Scientist: The target is an Smr domain-containing protein from an Acidobacteriota bacterium, and the binder is an antibody Fv.

Target sequence: MKAAPAVGDRVRVQDLSTPGTVSSLLDDDHLQVEVGRLRMRVRKDEVRVLGSASVPPAFSKSRVSGKVEVSGDTVDAPAEINVIGSTAEEACEQVDKFLDQAYLAGRARLRIIHGHGKGILRTSLHEMFTSHPHVEKFYSAPPNEGGAGATIVELKV

Starting design: VH: EVQLVESGGGLVQPDGSLRLSCAVSGYSISGDYLHNWIRQTPGKGLEWVASVLSKRLIAYNPSVKGRITISRDGSKNTFYLQMNSLRAEDTAVYYCAKDDRVSPYAGLDVWGQGTLVTVSS VL: DIQLTQSPSSLSASVGDRVTITCRASKSLSYNGKNALNWYQQKPGRAPKLLIYAASKLQSGVPSRFSGSGSGTDFTLTISSLQPEDFATYYCQQVKTELLTFGQGTKVEIK

Predicted complex (target, then binder):
């Protein structure tokens, strides 16, 4: 028996890339979900409760397998992203979206893999993290997590 | 460069209709951004009109609910404000704007330059 | 519905002065441990420009002479050394609720 959604739970709504929070139980089959400051009425069978580190079922993958949404930057965003090979502008765009998705998914700690190179990606990303609304702090990864080729970002709760 | 450009303003008679457009460049409106219409009168300051994230995620100011519809068209990278049954109090400069991110803490970080709607007989 | 009241409605100040504008909310703007209050600058004939978000966070590209403070229902925008380009109207805005509301504005005039 799967756990029923409860008020306060973070949820993924079917066909919506941004997760929400259950704000109210409306009836046996319906919930109110907040996404940012907006509210929507959804059926319970349209949502999946977020919260564990376990890989979610292929909910988005079955919808998007073989489609344009097969990357790891979609629903239930992973705890890491790799931007090696991107330009600084591309990397900042991708990581910025990743941070927002991870924040809304309730992740607290992320790993950003940017490589060593000339440090252009690292420098550009760190500048962005300094002013990013969801970032609490960031630092170079421990040696066993990529060292200077990766950055750990801790998100605000 | 991210830009939002309004169009479709003008003079309209009471009880008339008008459709405003906000053309977006520099990002896809199908992404995780909340899009808004804000209006301003010379004496009343800034008033939020409507917001859209998706077809299922729309909110309206109660003062305009039932007369105004916000929508978006991802294929044209444009979102719209359909205004019906216009009244004199709808006279304002209408701005389109986006939230920085879909977040309860986001500010409206990019605005258009506005389009004037005048409702007079 | 959350009403925002700014004080003063207008002020005149000299270049170099410290300027303080307040915003009071009819209900607490605390949300998940943060304050859902933004500040905007608007010059005549232009759209508003975001200065401060989350009560105290400086938007990218905004000069460091601007700062925001406060929590709960009482918030302050401070310009530490007024410059000629700071002649404008300043608005606070709450983003805690679906129904966004703005303060009535504070006009800052340079003497």
């Amino acid at each position: 028996m799967k756990a029923a959604p409860a008020v306060g739970d973070r949820v993924r709504v079917q066909d919506l890339s941004t997760p929400g929070t259950v704000s109210s139980l409306l009836d046996d089959d319906h919930l109110q979900v907040e996404v940012g400051r907006l509210r929507m009425r959804v059926r319970k069978d349209e949502v999946r409760v977020l919260g564990s580190a376990s890989v979610p079922p292929a909910f988005s993958k079955s919808r998007v397998s073989g489609k344009v949404e097969v990357s790891g930057d979609t629903v239930d965003a992973p705890a890491e992203i790799n931007v090696i090979g991107s330009t600084a502008e591309e990397a900042c765009e991708q990581v910025d979206k990743f941070l927002d998705q991870a924040y809304l998914a309730g992740r607290a700690r992320l790993r950003i893999i940017h490589g060593h190179g000339k440090g252009i990606l690292r420098t550009s990303l760190h500048e962005m993290f300094t002013s990013h609304p969801h970032v609490e702090k960031f630092y170079s990864a421990p040696p066993n997590e990529g060292g200077a080729g990766a950055t750990i970002v801790e998100l605000k709760v | 460069e991210v830009q939002l450009v309004e169009s479709g303003g003008g003079l309209v008679q009471p009880d008339g209709s008008l459709r405003l457009s906000c053309a977006v460049s520099g990002y896809s409106i199908s992404g995780d951004y909340l899009h808004n219409w804000i209006r301003q009168t010379p004496g009343k300051g800034l008033e939020w009109v409507a917001s859209v994230l998706s077809k299922r995620l729309i909110a309206y100011n109660p003062s305009v609910k039932g007369r105004i519809t916000i929508s978006r068209d991802g294929s044209k990278n444009t979102f719209y404000l359909q205004m019906n049954s216009l009244r004199a109090e709808d006279t304002a400069v209408y701005y389109c704007a986006k939230d920085d991110r879909v977040s309860p803490y986001a500010g409206l970080d990019v605005w258009g330059q506005g389009t004037l709607v005048t409702v007079s007989s | 519905d959350i009403q925002l009241t700014q004080s003063p409605s207008s002020l005149s100040a000299s270049v170099g002065d410290r300027v303080t504008i307040t915003c009071r909310a009819s209900k607490s703007l605390s949300y998940n441990g943060k304050n859902a209050l933004n500040w905007y600058q608007q010059k005549p004939g232009r759209a508003p420009k975001l200065l401060i978000y989350a009560a105290s966070k400086l938007q990218s590209g905004v000069p460091s002479r601007f700062s925001g403070s406060g929590s709960g229902t009482d918030f302050t925008l401070t310009i530490s050394s007024l410059q000629p380009e700071d002649f404008a109207t300043y608005y606070c805005q709450q983003v805690k609720t679906e129904l966004l509301t703005f303060g009535q504005g504070t006009k800052v005039e340079i003497k």

Colleague: Every structure and binding effect here is computed, not measured.

Scientist: Numbering each chain sequentially, what does VL K57Y in CDR-L2 do?

Colleague: Computed binding holds about level. The lysine has no lasting target contact, while the tyrosine lies against target D96. That contact brings no evident benefit, so the starting design remains the current lead.

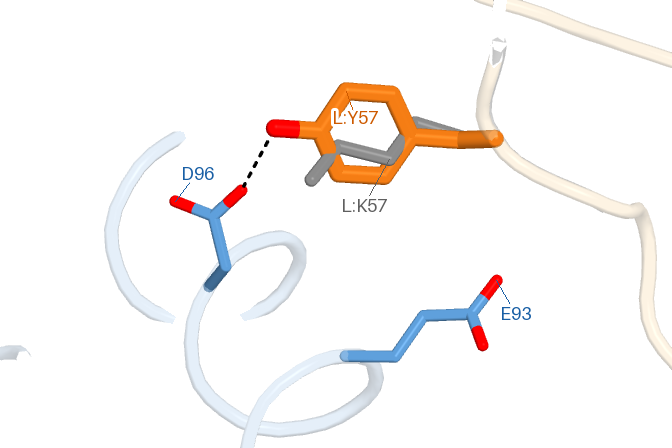
VL K57Y near target E93 and D96, with the old side chain gray, the new one orange and target residues blue. These views use one predicted model apiece and draw its polar contacts as dashes; the text goes by what most predictions agree on, which may be fewer bonds.

Scientist: And VH N36I, in CDR-H1?

Colleague: Computed binding goes down. The asparagine hydrogen-bonds to target R37, which isoleucine's side chain cannot do. The variant has no reliable pose, so blaming the lost bond is an inference.

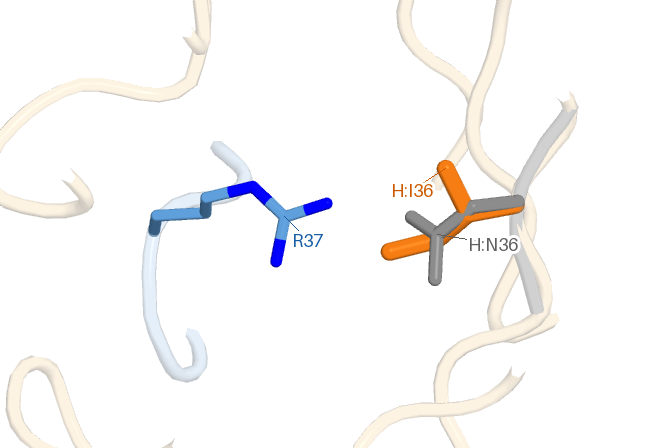
VH N36I beside target R37.

Scientist: What about VH R56G with VL L100F?

Colleague: Computed binding drops sharply. VH R56 in CDR-H2 rests on target M40, hydrogen-bonds to the target's R41 backbone and forms a salt bridge with its E46. Glycine has no side chain for that work. But VL L100 in CDR-L3 lies against target R37, where phenylalanine may fit poorly. With no dependable pose, either change could be responsible.

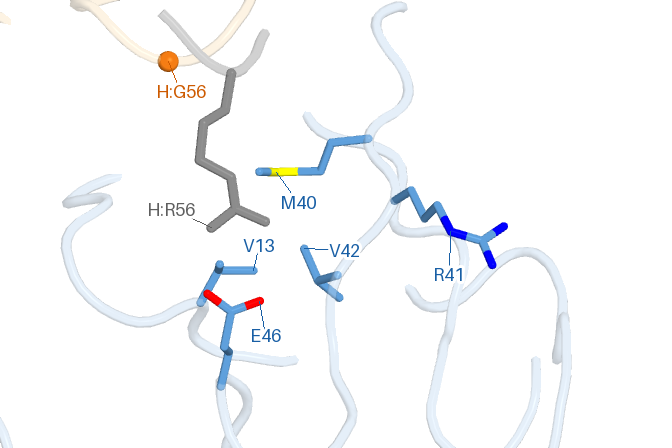
VH R56G with target M40, R41 and E46.

Scientist: Next, VH R101E with VL K57S?

Colleague: Computed binding barely moves, and the current lead stays. VH R101 in CDR-H3 forms salt bridges with target D96 and D100, whereas the glutamate keeps no stable contact. Neither residue at VL 57 has one. The pose shifts, and those bridges seem dispensable in this setting.

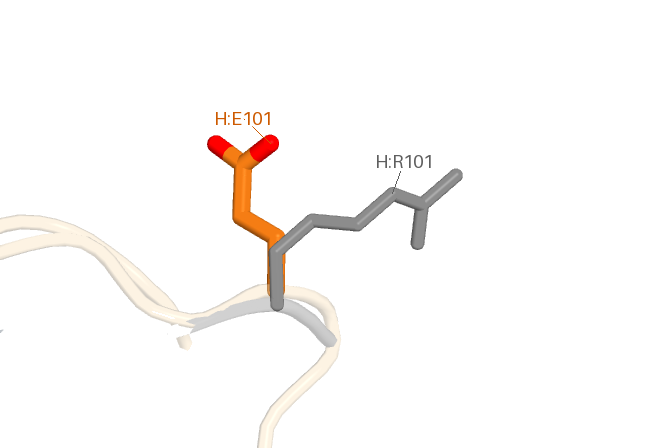
VH R101E in close-up.

Scientist: Does the framework change VL Y53V matter?

Colleague: It leaves computed binding essentially unchanged. The pose moves, but neither tyrosine nor valine holds on to the target. The current lead keeps its tyrosine.

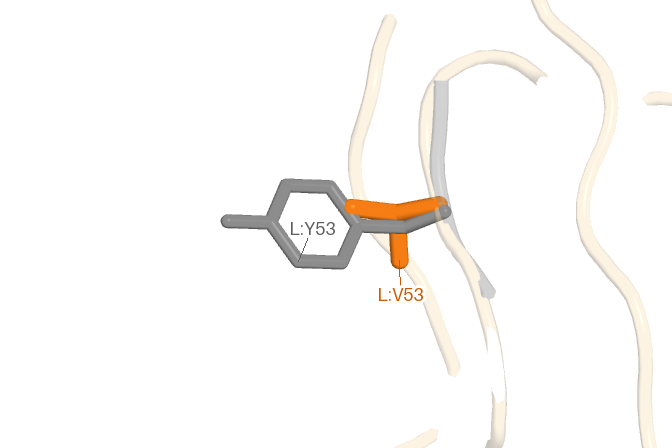
VL Y53V in close-up.

Scientist: How about VL T97D and VL E98F, both in CDR-L3?

Colleague: Down goes computed binding, by a lot. VL T97 only grazes target R37, but VL E98 lies against target L38 and engages target R39 through a salt bridge and a backbone hydrogen bond. Losing that acid is a plausible cause, though the changes come together and no trustworthy pose emerges.

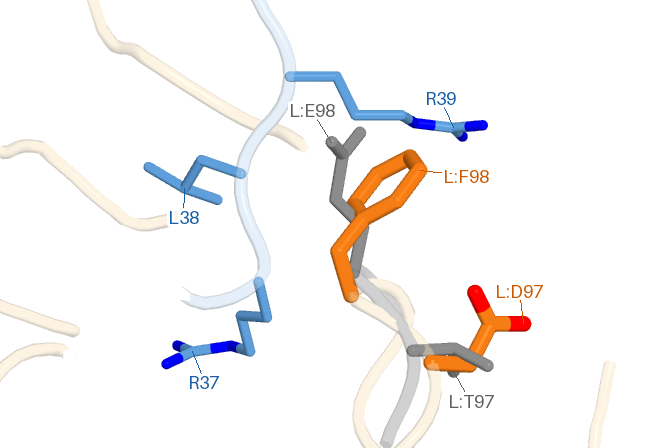
VL T97D and VL E98F near target R37, L38 and R39.

Scientist: And VH S54G with VL T97A?

Colleague: The pair lowers computed binding. VH S54 in CDR-H2 just brushes target L16, as VL T97 does target R37. The variant's placement is uncertain, and such faint contacts don't explain the loss.

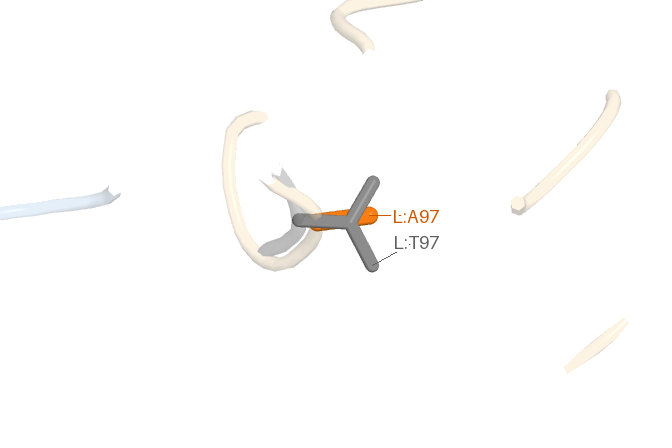
VL T97A in close-up.

Scientist: What comes of VH S51R with VH Y105F?

Colleague: A large fall in computed binding, with no settled pose. VH S51 in CDR-H2 hydrogen-bonds to target R37, so arginine would put bulk and positive charge beside another arginine. VH Y105 in CDR-H3 has no persistent contact, though this step cannot rule it out.

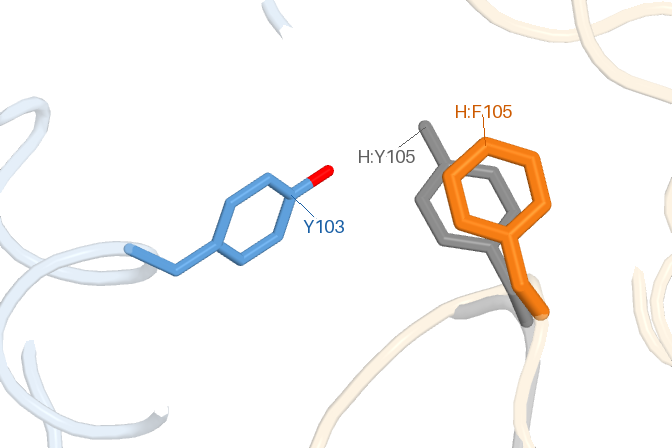
VH Y105F near target Y103.

Scientist: Then VH L53E with VL L100Y?

Colleague: Computed binding declines. VH L53 in CDR-H2 sits against target V35, a greasy contact unlikely to suit a charge. Tyrosine also replaces the VL leucine touching target R37. Both steps with an aromatic there lose ground and lack a reliable pose, but neither isolates it.

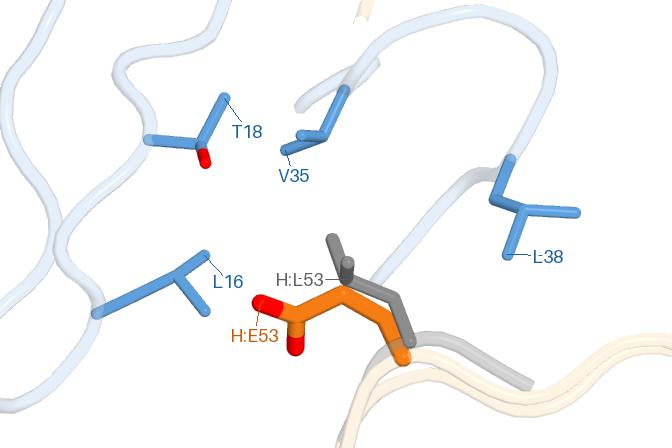
VH L53E near target L16, T18, V35 and L38.

Scientist: What does VH S51K do alone?

Colleague: It sends computed binding far down, leaving no credible pose. The serine's hydroxyl, which bonds to target R37, gives way to a long, positive side chain. Together with the arginine result, this suggests crowding, repulsion or both.

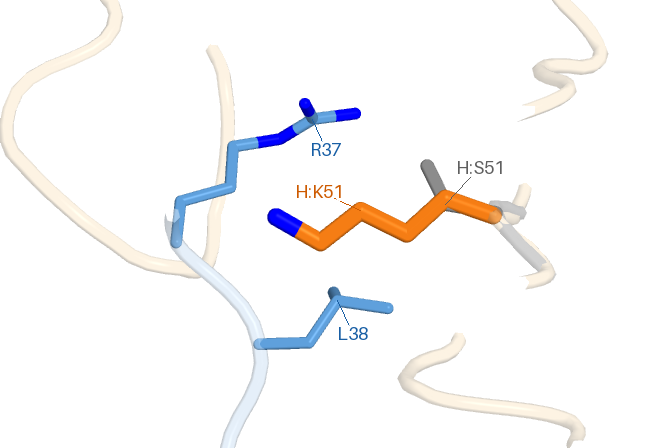
VH S51K beside target R37 and L38.

Scientist: And VH L34I with VL K34R?

Colleague: Computed binding goes up substantially, and this becomes the current lead. In CDR-H1, isoleucine keeps leucine's contacts with target R37 and L38. In CDR-L1, where lysine held nothing consistently, arginine forms a salt bridge with target D96 and rests on target P133.

Elsewhere, VH S103 gains a hydrogen bond to target D100 and VH P104 meets target G36, although VH R101 comes near the like charge of target K97. The new arginine's broad charged tip may help anchor this second patch, but neither change is tested alone.

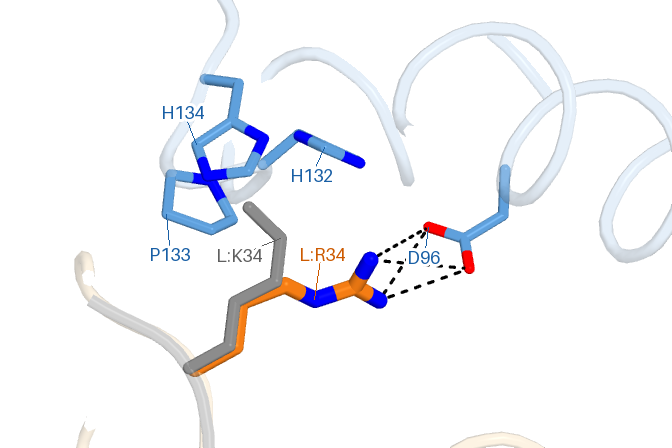
VL K34R with target D96, H132, P133 and H134.

Scientist: From there, VH N36D with VL Q59Y?

Colleague: Computed binding goes down, so both are dropped. The aspartate turns the hydrogen bond with target R37 into a salt bridge. In CDR-L2, however, glutamine's hydrogen bonds to target E93 and K97 give way to tyrosine simply leaning on E93. VH D100 also loses its salt bridge to target K97 and approaches the like-charged target E93, while VH R101 gains a bridge to target D96. The disrupted polar network may outweigh the gains, though the two changes cannot be separated.

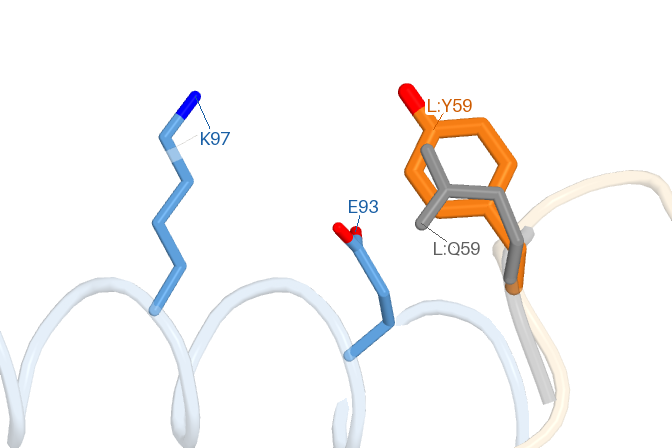
VL Q59Y beside target E93 and K97.

Scientist: What about VH L57V, in CDR-H2?

Colleague: That raises computed binding and joins the current lead. Leucine touches target V35, L38, R39 and M40, while valine keeps just L38 and M40. Neighboring VH R56 moves its hydrogen bond from the backbone of target R41 to that of target Q14. Perhaps the smaller side chain lets the loop settle better.

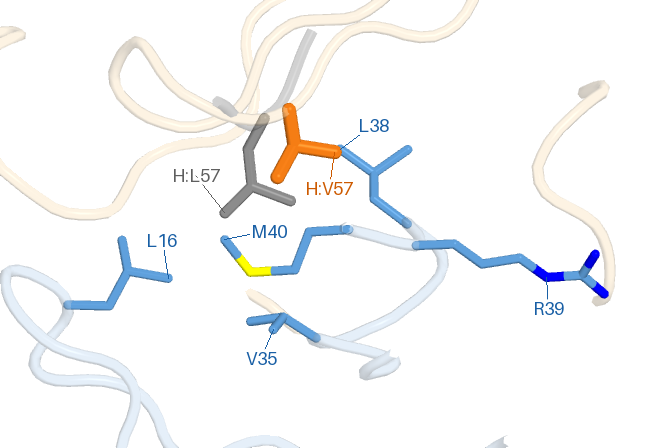
VH L57V among target V35, L38, R39 and M40.

Scientist: And VH S103E, in CDR-H3?

Colleague: Computed binding falls steeply, so serine stays. It hydrogen-bonds to target D100, whereas glutamate merely skims target G36. The pose shifts, breaking the salt bridges from VH D100 to target K97 and from VH R101 to target D100. Repulsion between glutamate and the target's aspartate is a likely cause.

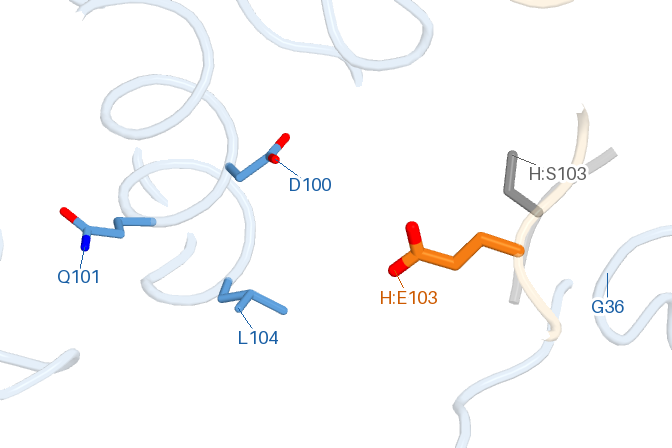
VH S103E near target G36, D100, Q101 and L104.

Scientist: Which design comes out best overall?

Colleague: The one carrying VH L34I, VH L57V and VL K34R. Its computed binding is far above the start's, with moderate confidence in the interface.

Final design: VH: EVQLVESGGGLVQPDGSLRLSCAVSGYSISGDYIHNWIRQTPGKGLEWVASVLSKRVIAYNPSVKGRITISRDGSKNTFYLQMNSLRAEDTAVYYCAKDDRVSPYAGLDVWGQGTLVTVSS VL: DIQLTQSPSSLSASVGDRVTITCRASKSLSYNGRNALNWYQQKPGRAPKLLIYAASKLQSGVPSRFSGSGSGTDFTLTISSLQPEDFATYYCQQVKTELLTFGQGTKVEIK

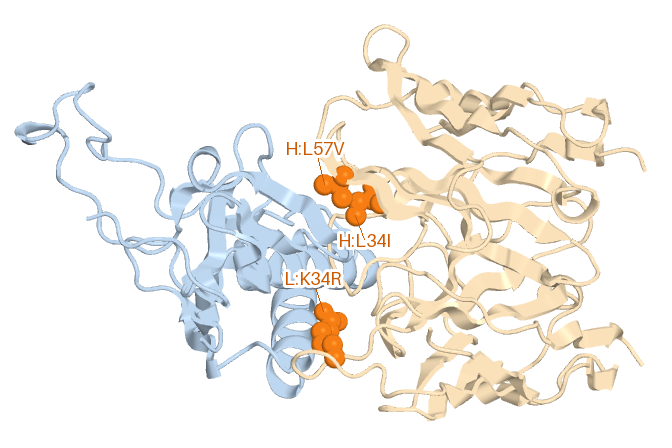
The final complex, with the target pale blue, the binder pale orange and the changed side chains as orange spheres.

Scientist: So what does this target want from a binder?

Colleague: The predictions favor surrounding target R37 with small polar VH N36 and S51, acidic VH D99 and aliphatic VH I34 and VL L100. They favor nonpolar VH L53 and V102 against target V35, and compact VH V57 against target L38 and M40. Around these, VH D32 bonds to target S17 and T18, VH R56 pairs with target E46, and VL E98 holds the target's R39 backbone.

On the helical patch, the favored design offers VL R34 to target D96, VH S103 to target D100, VH D100 to target K97, and polar VL Q59 to target E93 and K97. The clearest things to avoid are a long positive side chain at VH 51, an acid at VH 103 and a hydrophobic replacement at VH 36. Removing VH R56 or VL E98, or putting an aromatic at VL 100, also looks risky, though that evidence comes only from paired changes.